Mutating a minibinder against a bacterial DUF4345 domain-containing protein

The target is a DUF4345 domain-containing protein from bacteria.

Target sequence: MNKKTLYLIFNIAVWTPWGLACTLAPFLVTDIIGVKSLHPSGETDMRAMYGGFQLAMGLMALHALVNPRFFKSFVYALGVIGSCLALSRTYGLFIDDSFTTYTLGVLGYELFAGISGLVWLYSLSGQTTSNKASGRYQASS

Starting binder: DLPYDFVDYHRRLMHILAIIILYNAYEARENGEDDEDVDFLFGLASFSFLFGELFSYAVKEQLERQ

Folding the sequences together gives this model.
Amino acid sequence: MNKKTLYLIFNIAVWTPWGLACTLAPFLVTDIIGVKSLHPSGETDMRAMYGGFQLAMGLMALHALVNPRFFKSFVYALGVIGSCLALSRTYGLFIDDSFTTYTLGVLGYELFAGISGLVWLYSLSGQTTSNKASGRYQASS
Amino acid sequence: DLPYDFVDYHRRLMHILAIIILYNAYEARENGEDDEDVDFLFGLASFSFLFGELFSYAVKEQLERQ
Repeated sequence: MNKKTLYLIFNIAVWTPWGLACTLAPFLVTDIIGVKSLHPSGETDMRAMYGGFQLAMGLMALHALVNPRFFKSFVYALGVIGSCLALSRTYGLFIDDSFTTYTLGVLGYELFAGISGLVWLYSLSGQTTSNKASGRYQASS
Repeated sequence: DLPYDFVDYHRRLMHILAIIILYNAYEARENGEDDEDVDFLFGLASFSFLFGELFSYAVKEQLERQ
């Protein structure tokens, strides 16, 4: 398998199982992450924000796996989202003094996702610019 | 218990993926592919394995604190 395929499968394996689990069983969010809902709408928020969002990331990776033309879209989404998650978690790490194995582990992935996604995005954007510069137009045809 | 079982299942999934990526990394090296691609695959395999271990440990630690 090529590196794009393995990268996509890796990201599906990271996002999709947790997305599905949190949608179907929000007590996983409570018991593992330590987030408690105060009202029924809070319970639904946990399903949507911890479950639905992660499912979306997993499905975007899957879509890019079956149709490679969406790979650039996926690395854009992963790079931007991963970077923002890493920045927010880093801020929270110091403000909340949350130096736990869970927080550091998730931050590690979020840094990887953000950096690898943006680097890959810019590499693909450079190839597009190079292809345009080397492309020929039949303007007189 | 369901949370512990889920985490163990996910850890095994990440280990299997790490083995698949590692096999592909060795195959890429044997086929003379670019060093950057080979290094990326070894890194991804290592990260897949470490993610499985770290996440499983971290989740179990959090569950025991409850």

All structures and binding outcomes here are computed, and none has been checked by experiment.

Problem 1. The binder's Leu41 touches target Lys3 and Leu6, and its Phe51 touches target Val14 and Tyr109. What do L41Q and F51V do together?

Solution. Predicted binding is about unchanged, so the starting design remains the running best. Gln41 keeps only target Leu6, while Val51 meets target Phe10 instead. Binder Phe55 shifts from target Trp18 to Gly105 and Val106, so new contacts may offset lost ones.

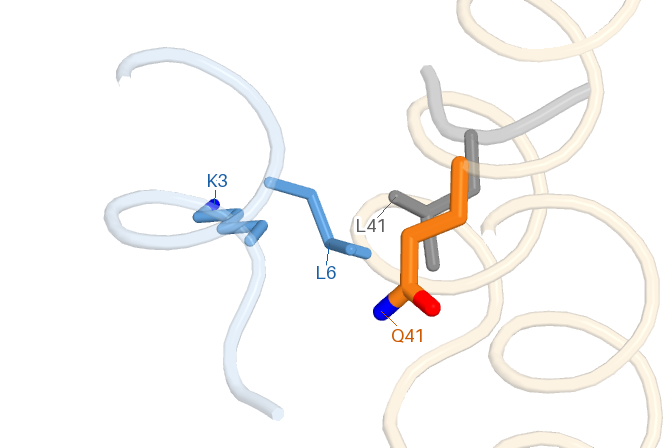
L41Q beside target Lys3 and Leu6, with the old side chain gray, the new one orange and target residues blue. Here and below, any dashes link polar atoms that lie close in one sampled model; only those that persist from model to model count as bonds in the text.

Problem 2. Binder Ile21 rests on target Leu6, and binder Tyr57 on target Thr101. How do I21V and Y57W fare?

Solution. The pair comes out behind in the prediction and is dropped. Both residues keep their partners, so the contacts do not explain the loss.

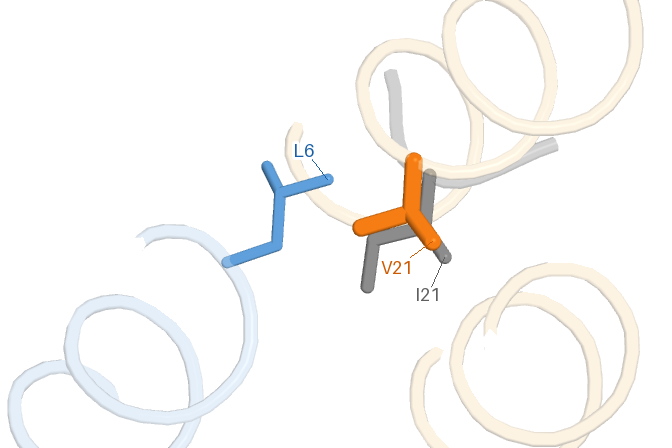
I21V with target Leu6.

Problem 3. Binder Leu44 lies against target Leu6 and Phe10. What follows from L44A?

Solution. It is predicted to diminish binding sharply and is discarded. The binder can no longer be placed reliably. Alanine probably leaves a gap where leucine filled a hydrophobic patch.

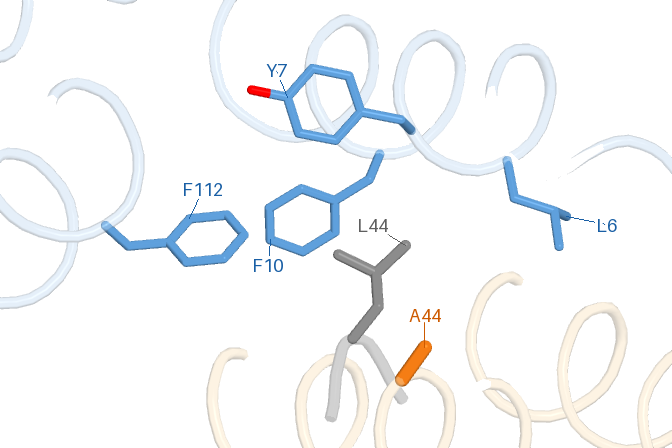
L44A with target Leu6, Tyr7, Phe10 and Phe112.

Problem 4. What if binder Leu41, which touches target Lys3 and Leu6, takes the mutation L41W?

Solution. This design is predicted to bind far worse and is set aside. No dependable arrangement of the complex emerges. Since glutamine was tolerated here in trial 1, tryptophan's bulk is the likely trouble.

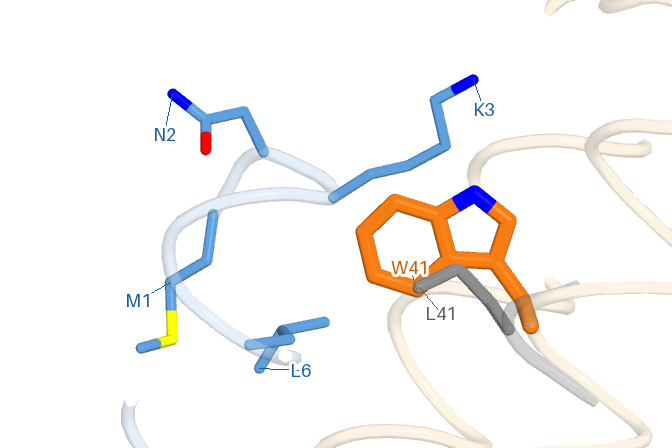
L41W with target Met1, Asn2, Lys3 and Leu6.

Problem 5. Binder Val7, in the first helix, has no consistent partner on the target. What does V7I do?

Solution. It is predicted to boost binding and joins the running best. Ile7 reaches target Trp18, apparently thanks to its extra carbon. Binder His10 also gains Trp18, while binder Leu13 and Phe55 gain target Ala13 and Tyr102, respectively.

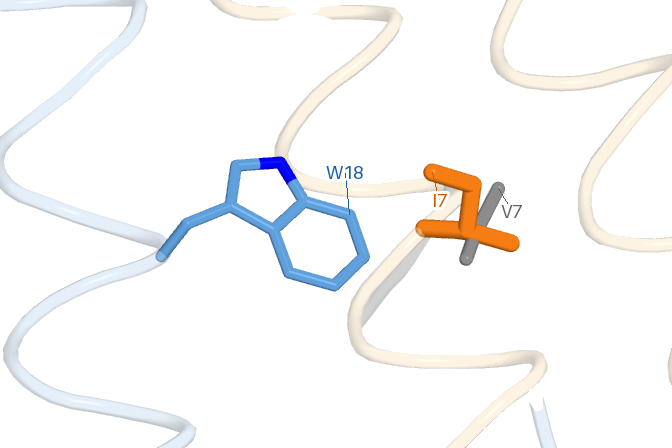
V7I with target Trp18.

Problem 6. Binder Leu2 contacts target Phe27, and binder Leu41 contacts target Lys3. How does L2N with L41F compare with the running best?

Solution. It underperforms badly in silico, and neither mutation is kept. The binder's position becomes uncertain. A ring at 41 may crowd the site, as suspected for tryptophan, or polar Asn2 may suit the target's Phe27 poorly.

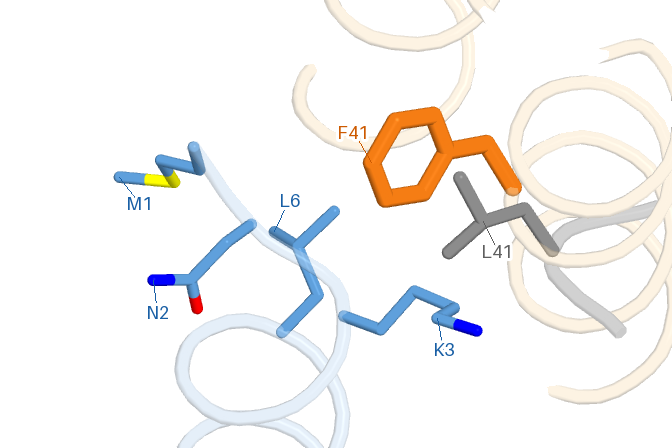
L41F with target Met1, Asn2, Lys3 and Leu6.

Problem 7. Binder His10 hydrogen-bonds to the backbone of target Ala13 and leans on target Pro17 and Trp18. What is the effect of H10V?

Solution. It is expected to hurt greatly and is dropped. Val10 has no lasting target contact, and binder Ile7 loses target Trp18. Valine is probably too short to span the distance that the ring covered.

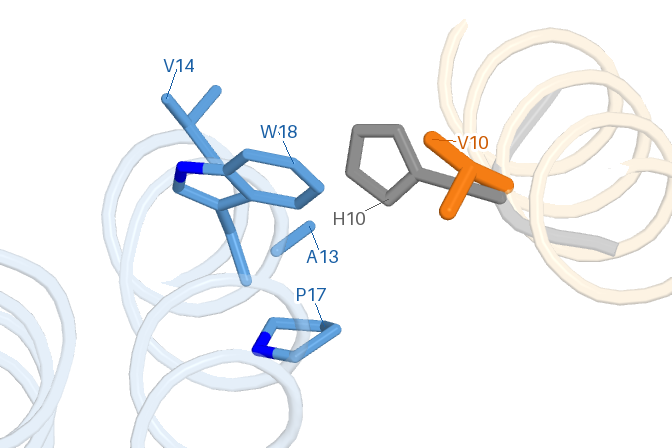
H10V with target Ala13, Val14, Pro17 and Trp18.

Problem 8. Binder Asn24 hydrogen-bonds to the backbone of target Met1 and touches target Leu6. What happens with N24V?

Solution. It comes out far behind in the prediction and is not retained. Val24 still touches Leu6, but its side chain cannot hydrogen-bond. That bond may help anchor the binder, since several distant contacts also disappear.

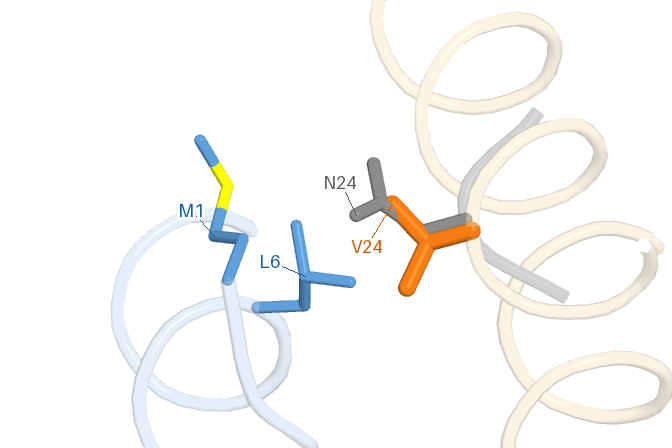
N24V with target Met1 and Leu6.

Problem 9. Binder Ile7 touches target Trp18, while binder Phe55 meets target Trp18, Tyr102 and Val106. What do I7D and F55L do?

Solution. Together they are predicted to diminish binding, so both are dropped. Asp7 makes no stable contact, and Leu55 keeps only Trp18. Either a charge beside this hydrophobic surface or the loss of the broad ring could be responsible.

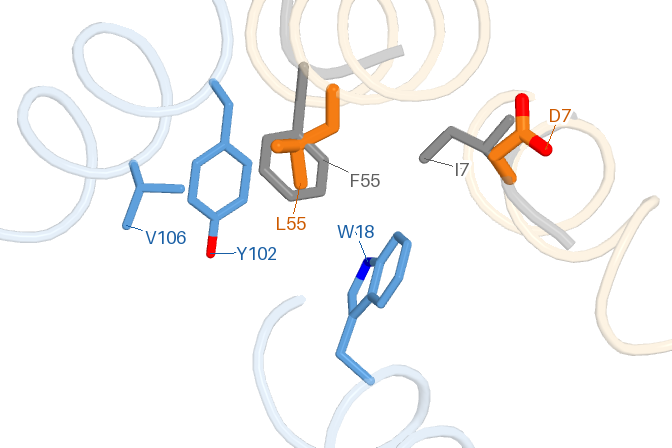
F55L and I7D with target Trp18, Tyr102 and Val106.

Problem 10. Binder Leu54 has no regular target contact in the running best, and binder Glu61 hydrogen-bonds to target Thr101. How do L54A and E61R fare?

Solution. The variant is predicted to bind worse and is discarded. Neither new residue engages the target. Losing glutamate's hydrogen bond is a plausible cause, though L54A may contribute.

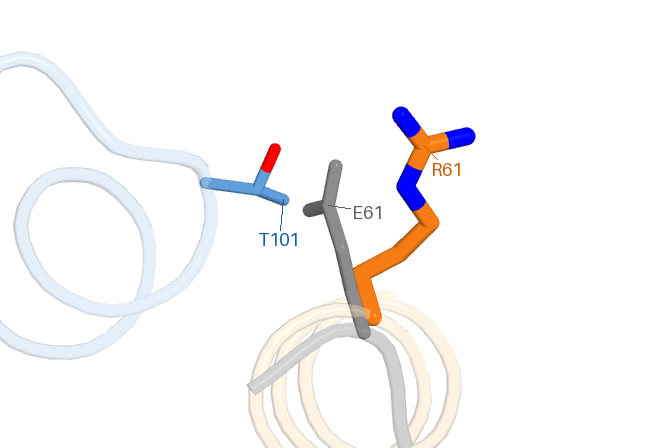
E61R with target Thr101.

Problem 11. Binder Leu2 touches target Phe27, and binder His10 bonds to the target's Ala13 backbone while touching its Pro17 and Trp18. What comes of L2D with H10F?

Solution. The combination underperforms in silico and is set aside. Asp2 loses Phe27, and the binder's new Phe10 keeps only Trp18. Aspartate is probably a poor partner for an aromatic ring, but this trial cannot separate the mutations.

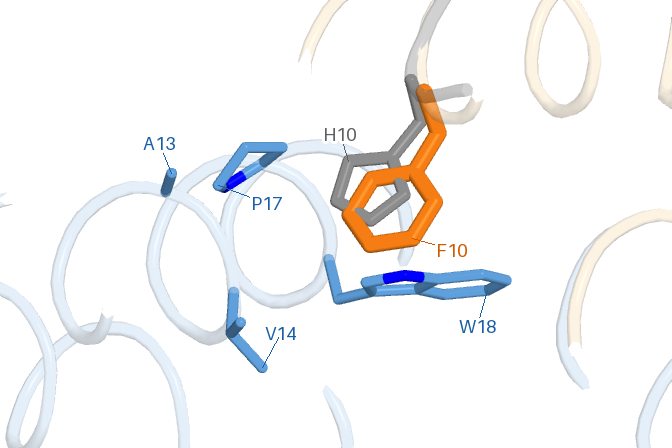
H10F with target Ala13, Val14, Pro17 and Trp18.

Problem 12. Binder Ser48, in the second helix, sits against target Phe10. What does S48M do?

Solution. It is expected to hurt severely and is not kept. The prediction yields no trustworthy placement of the binder, which suggests there is too little room for methionine.

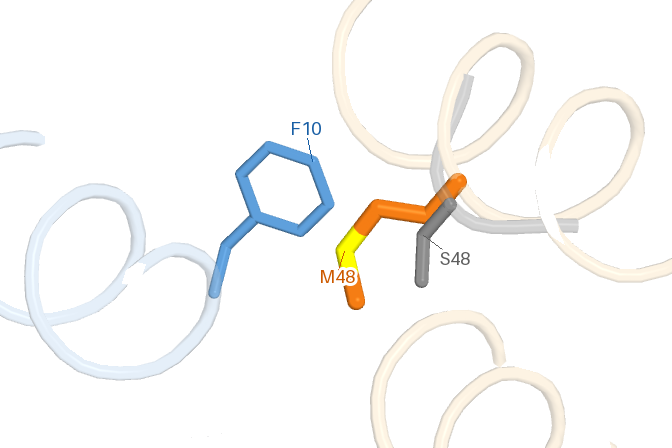
S48M with target Phe10.

Problem 13. Gln66, at the binder's tail, touches target Asp31. What is the effect of Q66E?

Solution. The design is predicted to bind much worse and is dropped. Glu66 loses the contact. Its shape is almost that of glutamine, so repulsion from the negatively charged Asp31 is the likely reason.

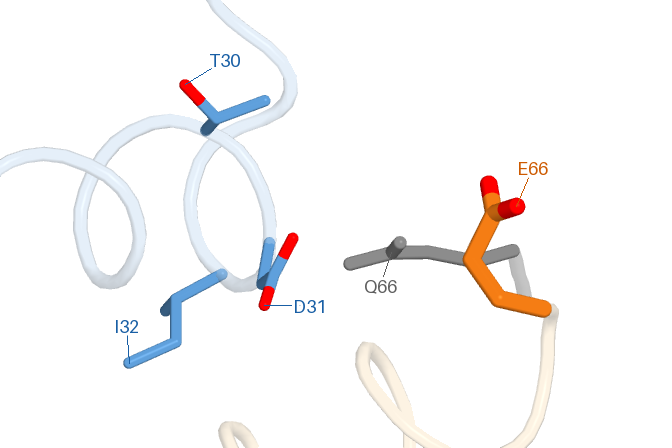
Q66E with target Thr30, Asp31 and Ile32.

Problem 14. Binder His10 engages target Ala13, Pro17 and Trp18, and binder Val59 touches target Trp18 and Ile32. What do H10F and V59A do together?

Solution. They come out ahead in the prediction, and both enter the running best. Binder Phe10 gives up the hydrogen bond but lies against target Val14 and Trp18, while Ala59 keeps only Ile32. Binder Ile7 moves from Trp18 to Ile32, and binder Met14 from target Phe10 to Val14. The smaller alanine may let the new ring settle. The contrast with trial 11 could reflect V59A, the retained binder Leu2, or both.

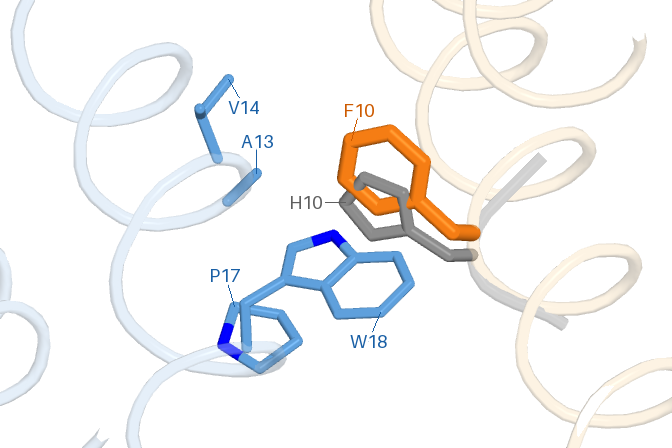
H10F with target Ala13, Val14, Pro17 and Trp18.

Problem 15. Binder Ser48 still touches target Phe10. How does S48I fare?

Solution. It is predicted to diminish binding greatly and is discarded. Ile48 keeps the contact, but binder Asn24 and Phe40 lose their packing with target Met1 and Tyr7, respectively. The larger side chain may wedge the proteins apart.

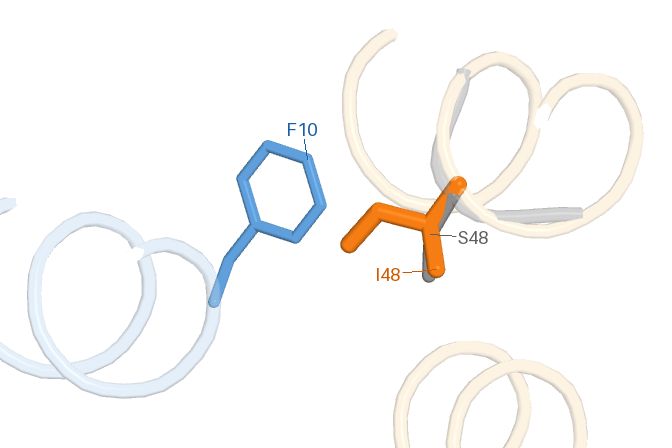
S48I with target Phe10.

Problem 16. Binder Leu54 now touches target Gly105. What follows from L54Y?

Solution. It outperforms the running best in silico and is carried forward. Tyr54 keeps Gly105, and it also rests on target Thr101 and hydrogen-bonds to its backbone. Glycine probably leaves room for the ring, whose hydroxyl can then reach a polar partner.

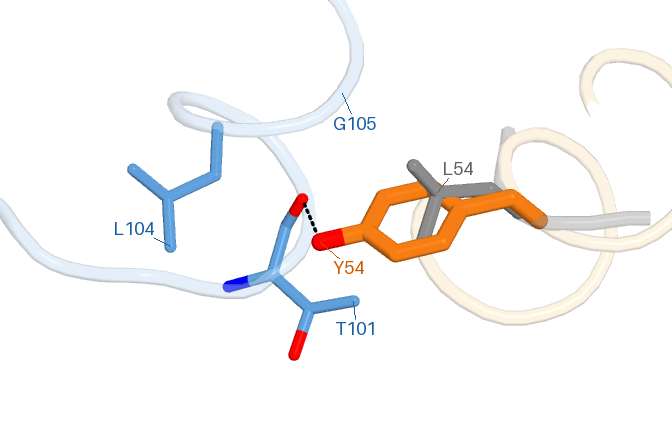
L54Y with target Thr101, Leu104 and Gly105.

Problem 17. Binder Leu44 contacts target Leu6, Phe10 and Phe112, and binder Ser48 contacts target Phe10. What do L44F and S48H do?

Solution. The pair comes out far behind in the prediction and is dropped. Phe44 loses Phe112, His48 stays on target Phe10, and packing with target Met1 and Tyr7 fades, as with S48I. Crowding at 48 would fit every replacement tried there, though L44F may share the blame.

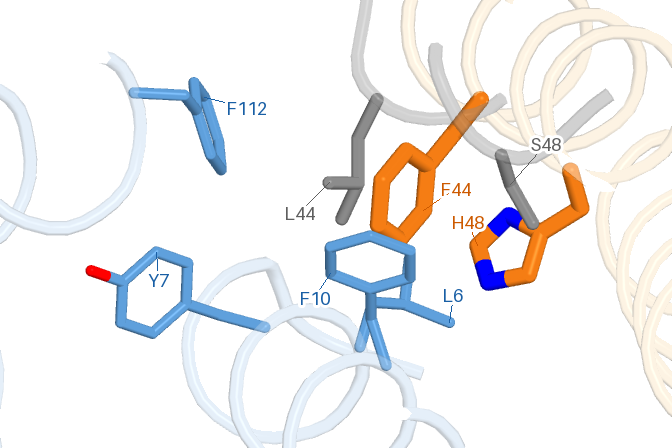
L44F and S48H with target Leu6, Tyr7, Phe10 and Phe112.

The best design overall comes from trial 16 and carries V7I, H10F, L54Y and V59A. It is predicted to bind far better than the start, with a confidently modelled interface.

Final binder: DLPYDFIDYFRRLMHILAIIILYNAYEARENGEDDEDVDFLFGLASFSFLFGEYFSYAAKEQLERQ

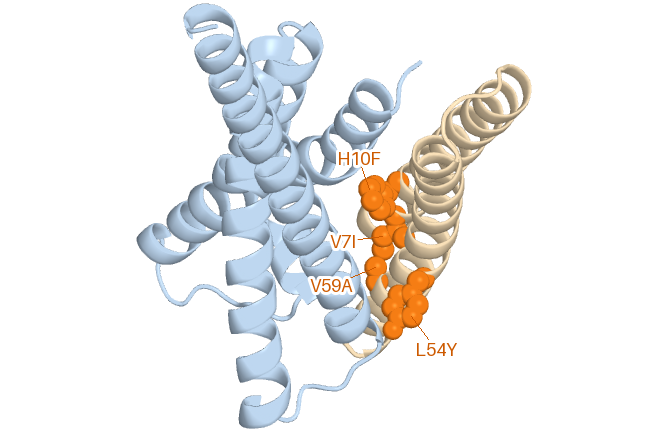
The final complex, with the target pale blue, the binder pale orange and side chains that differ from the start as orange spheres.

The predictions favor a largely hydrophobic face, closely fitted to the target. Around target Val14, Trp18 and Ile32, they favor isoleucine at binder position 7 and a ring at 10, with phenylalanine there coming out ahead when paired with Ala59. Binder Phe55 also covers target Trp18, and binder Leu2 covers target Phe27, though neither was changed alone. Near target Leu6 and Phe10, the preference is for leucine at binder position 44, a small serine at 48 and a medium-sized side chain at 41.

Polar groups are favored where they find partners: binder Asn24 with the target's Met1 backbone, binder Tyr54 and probably Glu61 with target Thr101, and neutral binder Gln66 with target Asp31. The predictions argue against large rings at binder position 41, bulk at 48, shortening 10 or 44, a negative charge at 66, and probably aspartate at 2 or 7.